Designing an antibody Fv against a Bacillaceae cytosolic protein

The binder covers a patch of a cytosolic protein from Bacillaceae where the start of a helix, stretches of strand and several loops come together. This surface mixes lysines and glutamates with small polar groups, aromatic rings and a proline.

Target sequence: MSFFRALTTRYSKQCETKENHPDSDLKTRYYKGSFNQVFQAAEEIFKGDSNCRVTSASKEHGEIAVEVKGNVPAFLIVTIITVKPYETAIDMNISTEKFSLAGIHGALKSKLLSFYKKFDERFTYIGSGKHAE

Starting antibody: VH: DVQLQESGPSLVKPSQTLSLTCSVTGDPSNVFLLSWIRKFPGNRLEYMGYVVRYGYPEYNPSLKSRISITRDTSKNQYYLDLNSVTTEDTATYYCANEDPDYWGQGTLVTVSA VL: DIVLTQSPATLSVTPGNSVSLSCRASQSVGKKLHWYQQKSHESPRLLIKFGSTLVSGIPSRFSGSGSGTDFTLSINSVETEDFGMYFCQQVGKLPHTFGGGTKLEIK

Every structure here is a model, and every verdict on binding is a prediction drawn from that model, with nothing measured. Residues are numbered sequentially along each chain, without an antibody numbering scheme. Each design is made from, and compared with, the best one so far, called the template.

The first design swaps heavy serine 29 to alanine, heavy asparagine 30 to serine and light lysine 32 to aspartate. It is predicted to boost binding and becomes the template. In CDR-L1, the old lysine sits close to the target's own Lys32, positive against positive, while the aspartate forms a salt bridge with it. In CDR-H1, position 30 trades a hydrogen bond to target Lys59 for a backbone one to target Asn36, and the alanine just grazes Lys59. Relief of the repulsion is a plausible cause, though no swap is tested alone.

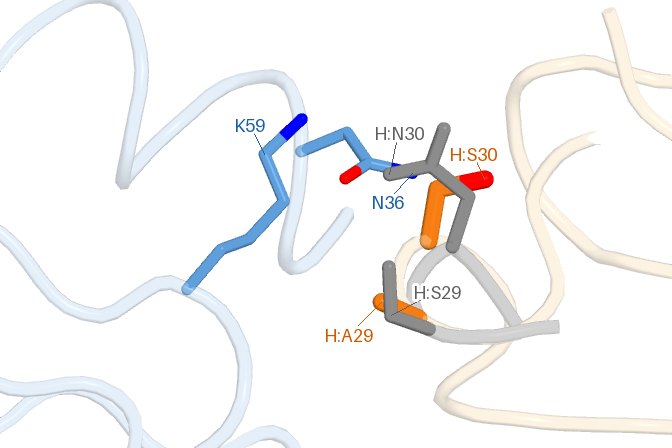
Heavy asparagine 30 to serine and serine 29 to alanine near target Asn36 and Lys59, with old side chains gray, new ones orange and target residues blue. The close-ups each come from a single predicted structure, whose polar contacts are dashed; the text follows the consensus of the predictions, so the two can differ.

Swapping heavy arginine 53 to lysine, in CDR-H2, is predicted to be tolerated, with no real change. The arginine only brushes target Glu60, whereas the lysine rests against it and hydrogen-bonds to its backbone. Either positive side chain seems to suit this acidic neighbor, and the template keeps arginine.

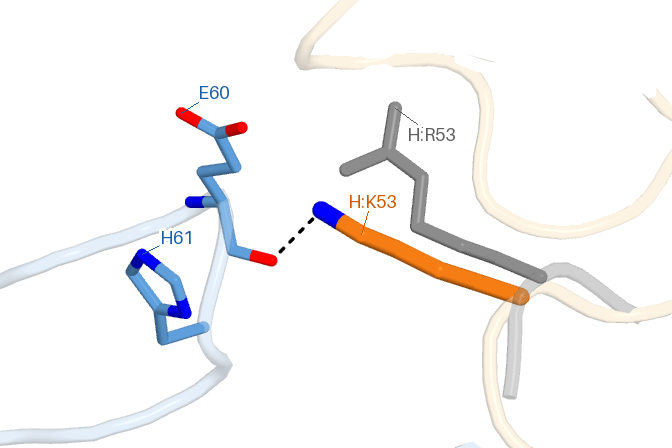
Heavy arginine 53 to lysine beside target Glu60 and His61.

The next design combines heavy serine 30 to glycine, leucine 33 to histidine and aspartate 101 to arginine. Predicted binding is greatly diminished, and the design is dropped. In the template, heavy Ser30 bonds to target Asn36, heavy Leu33 lies against target Lys84 and Pro85, and heavy Asp101 skims target Tyr86. A polar histidine may suit that greasy contact poorly, but the variant has no reliable modeled placement to confirm it.

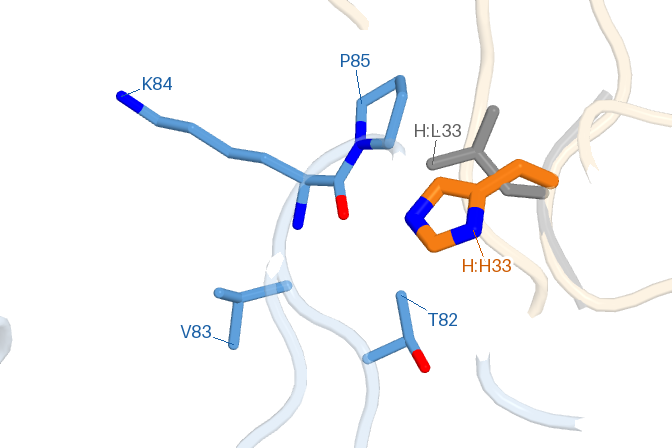
Heavy leucine 33 to histidine with target Thr82, Val83, Lys84 and Pro85.

Heavy alanine 29 to valine, phenylalanine 32 to leucine and aspartate 99 to leucine are together predicted to be severely damaging, so the template stands. Heavy Ala29 hardly meets the target, but heavy Phe32 contacts target Phe35 and Lys59, and heavy Asp99 in CDR-H3 hydrogen-bonds to target Ser34 and, through its backbone, Asn36. Leucine has no side-chain hydrogen bond to offer there. That is only a suspicion, since the variant's position on the target is uncertain.

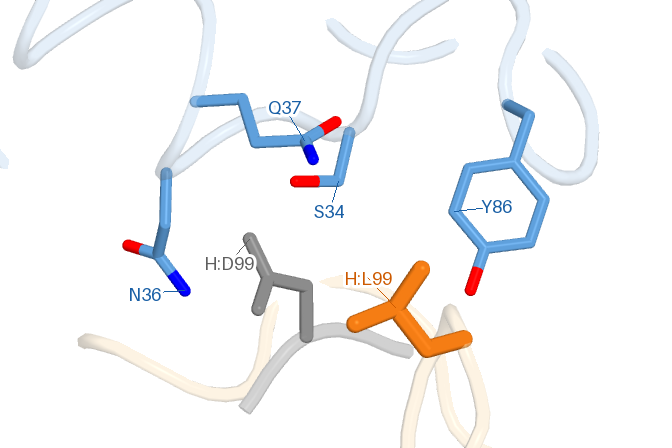
Heavy aspartate 99 to leucine, laid onto the template's pose, with target Ser34, Asn36, Gln37 and Tyr86.

Another design swaps heavy proline 100 to arginine, light lysine 49 to threonine and light phenylalanine 50 to tyrosine. It is predicted to diminish binding sharply and is set aside. The proline and the framework lysine make only glancing contact with target Asn36 and Gln37 respectively, while the CDR-L2 phenylalanine leans on target Lys32 and Tyr86. Removing proline could loosen CDR-H3, but no dependable model of the complex emerges to show the cause.

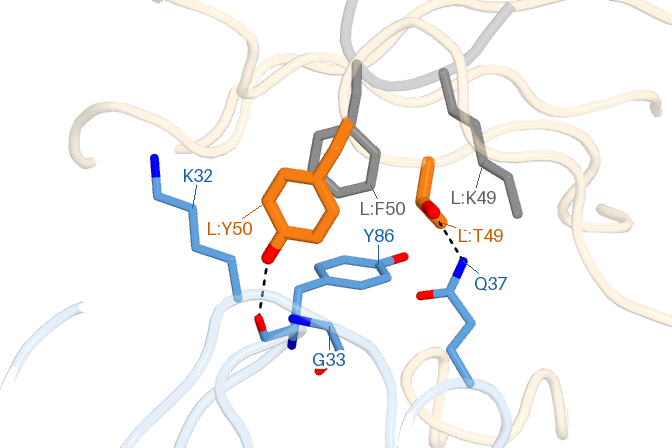
Light phenylalanine 50 to tyrosine and lysine 49 to threonine near target Lys32, Gln37 and Tyr86.

Heavy tyrosine 54 to phenylalanine is predicted to leave binding about level. Without its hydroxyl, this CDR-H2 ring loses a hydrogen bond to the backbone of target Glu60 and settles against target His61 and Ile81. The new packing may offset the lost bond. Tyrosine stays.

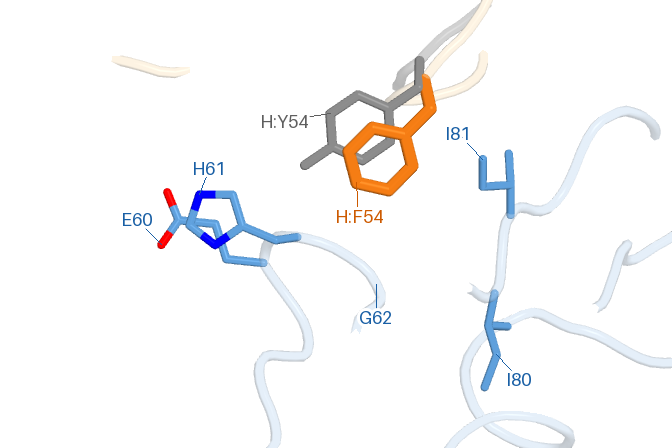
Heavy tyrosine 54 to phenylalanine with target Glu60, His61 and Ile81.

On its own, light phenylalanine 50 to tyrosine is predicted to be damaging, though less so than the earlier combination, and is not kept. The ring still meets target Lys32 but leaves target Tyr86, and heavy Phe32 loses target Lys59. Backbone hydrogen bonds gained by heavy Glu98 and light Val91 do not compensate. The added hydroxyl seems to disturb a useful contact between rings.

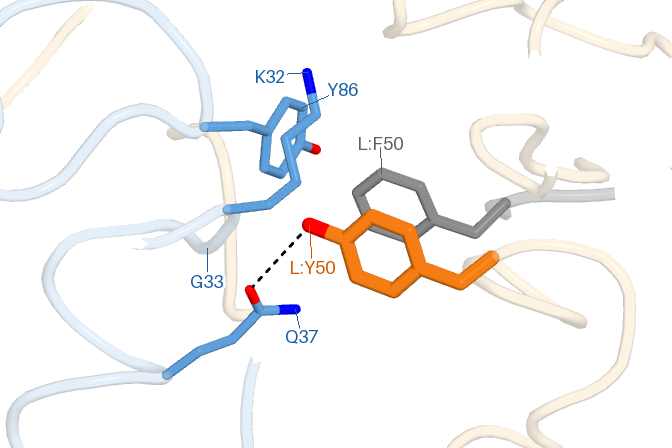
Light phenylalanine 50 to tyrosine with target Lys32, Gly33, Gln37 and Tyr86.

With heavy phenylalanine 32 to valine, leucine 33 to tyrosine and glutamate 98 to phenylalanine, predicted binding diminishes, and the template is unchanged. The valine keeps target Phe35 but misses Lys59, and the tyrosine keeps target Pro85 but misses Lys84. At heavy 98, phenylalanine still touches target Tyr86 but gives up glutamate's hydrogen bond to that backbone and its contacts with Ser34 and Pro85. These losses apparently outweigh new contacts around target Lys59 and Glu60.

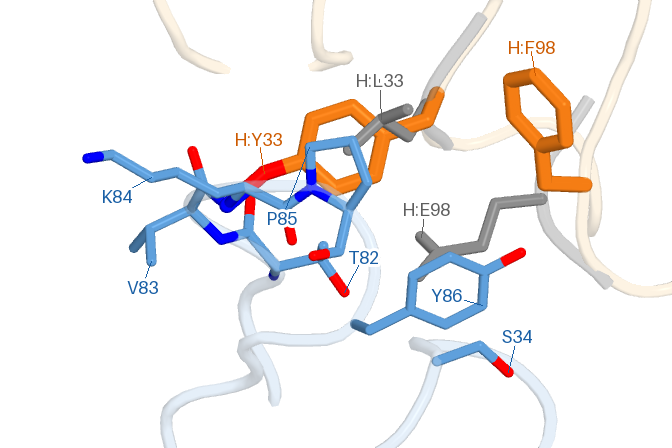
Heavy glutamate 98 to phenylalanine and leucine 33 to tyrosine with target Ser34, Lys84, Pro85 and Tyr86.

A design with heavy alanine 29 to glutamate, heavy leucine 33 to isoleucine and light valine 91 to proline is predicted to be tolerated, without a gain worth carrying forward. The glutamate rests on target Lys59, though without a salt bridge, and the isoleucine holds target Pro85 while exchanging Lys84 for Thr82. The CDR-L3 proline loses valine's contact with target Tyr86. Gains and losses may simply cancel.

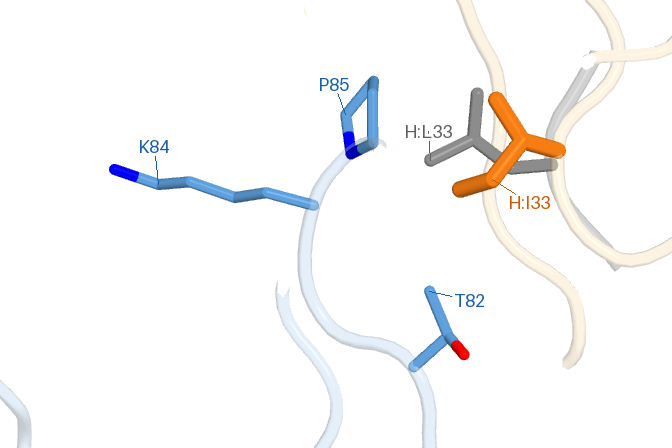
Heavy leucine 33 to isoleucine with target Thr82, Lys84 and Pro85.

Heavy phenylalanine 32 to lysine is predicted to be advantageous, and this design becomes the template. Phenylalanine only packs against target Phe35 and Lys59. Lysine keeps the Phe35 contact and adds hydrogen bonds to the backbone of target Lys59 and Glu60. Nearby, heavy Asp27 gains a salt bridge to Lys59, and heavy Ala29 closes onto both residues. A long hydrocarbon stem with a hydrogen-donating tip seems to suit a site offering both a ring and backbone carbonyls.

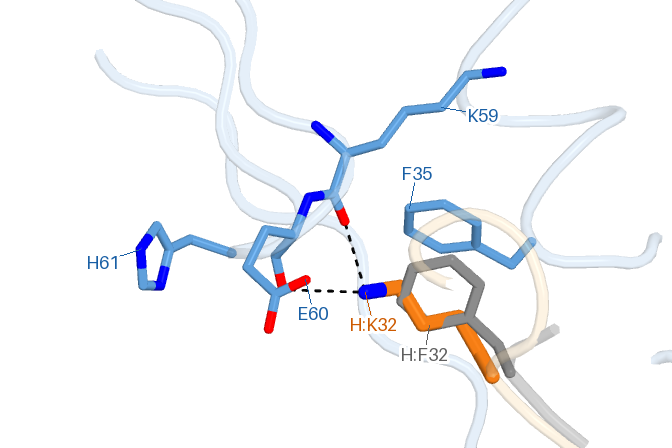
Heavy phenylalanine 32 to lysine with target Phe35, Lys59, Glu60 and His61.

Swapping heavy leucine 33 to glycine, heavy aspartate 99 to threonine and light valine 91 to threonine is predicted to diminish binding, so none is kept. Glycine leaves behind target Thr82, Lys84 and Pro85. The heavy threonine touches target Ser34 and Tyr86 but lacks aspartate's hydrogen bonds to Ser34 and Asn36. The light threonine, like valine, contacts target Tyr86, but heavy Glu98 and light His34 lose their hydrogen bonds to it. Lost packing and lost polar contacts could both contribute.

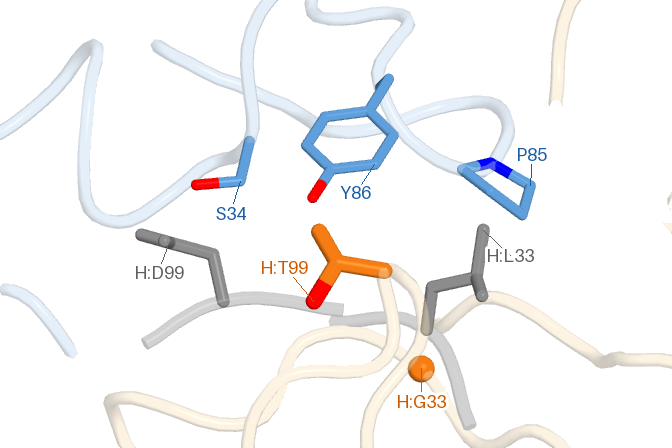
Heavy aspartate 99 to threonine and leucine 33 to glycine, with the old binder laid onto the new pose, near target Ser34, Pro85 and Tyr86.

The design carrying heavy leucine 33 to phenylalanine, light aspartate 32 to serine and light phenylalanine 50 to leucine is predicted to be damaging and is discarded. The new ring retains only target Pro85. Serine gives up the salt bridge to target Lys32, and the light leucine leaves target Lys32 and Tyr86 to skim Gln37. Heavy Asp27 also loses its salt bridge. A new one between heavy Glu58 and target Lys84 seems too little to make up for all this.

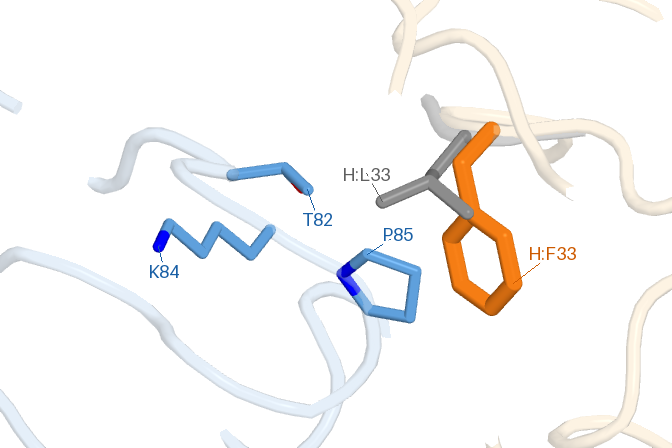
Heavy leucine 33 to phenylalanine with target Thr82, Lys84 and Pro85.

For heavy aspartate 27 to glutamate, heavy leucine 33 to valine and light leucine 94 to tryptophan, the prediction is neutral, and the template stands. Glutamate preserves the salt bridge to target Lys59. Valine keeps only target Pro85, while tryptophan loses the light leucine's contact with that proline. The contacts do not explain why these losses cost so little.

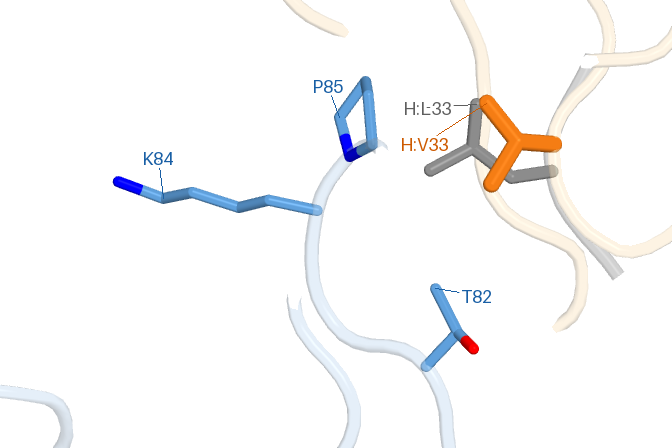
Heavy leucine 33 to valine with target Thr82, Lys84 and Pro85.

Heavy aspartate 99 to glutamate is predicted to boost binding and is adopted. Aspartate bonds to target Ser34 with its side chain and to Asn36 with its backbone. The longer glutamate reaches both with its side chain, while its backbone bonds to target Tyr86. Heavy Glu98 trades its own backbone's bond to Tyr86 for a bond to the backbone of target Phe35. The extra reach appears to outweigh the lost contacts of heavy 99 with target Gln37 and of light His34 with target Tyr86.

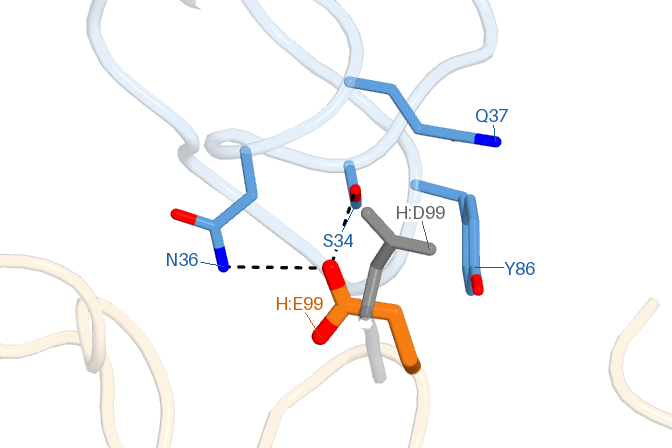
Heavy aspartate 99 to glutamate with target Ser34, Asn36, Gln37 and Tyr86.

This design is the best overall, with a confidently modeled interface and far better predicted binding than the start. It carries heavy Ala29, Ser30, Lys32 and Glu99, and light Asp32.

Final antibody: VH: DVQLQESGPSLVKPSQTLSLTCSVTGDPASVKLLSWIRKFPGNRLEYMGYVVRYGYPEYNPSLKSRISITRDTSKNQYYLDLNSVTTEDTATYYCANEEPDYWGQGTLVTVSA VL: DIVLTQSPATLSVTPGNSVSLSCRASQSVGKDLHWYQQKSHESPRLLIKFGSTLVSGIPSRFSGSGSGTDFTLSINSVETEDFGMYFCQQVGKLPHTFGGGTKLEIK

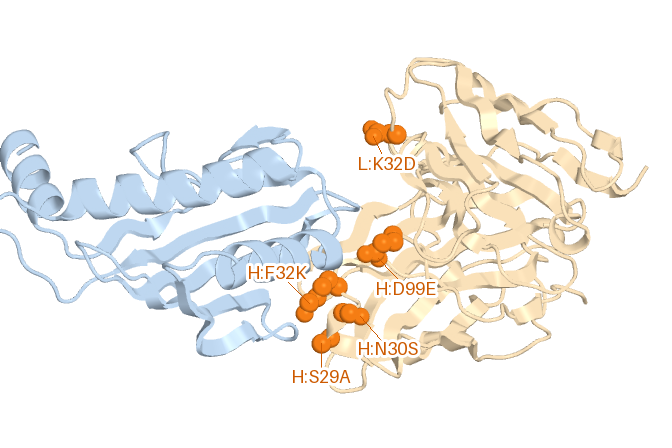
The whole final complex, with the target pale blue, the binder pale orange and side chains that differ from the start as orange spheres.

The predictions favor a binder that answers the target's polar groups. The clearest preferences, each from a single swap, are lysine at heavy 32 for target Phe35 and the Lys59 and Glu60 backbone, glutamate at heavy 99 for target Ser34 and Asn36, and phenylalanine over tyrosine at light 50 for target Tyr86. Either positive side chain serves at heavy 53, and either tested ring at heavy 54.

Evidence from combined swaps is weaker. It favors acids at light 32 and heavy 27, facing target Lys32 and Lys59, glutamate at heavy 98, and a branched aliphatic residue at heavy 33 against target Pro85. It argues against a positive charge facing target Lys32, glycine or rings at heavy 33, and uncharged replacements for the acids at heavy 98 and 99.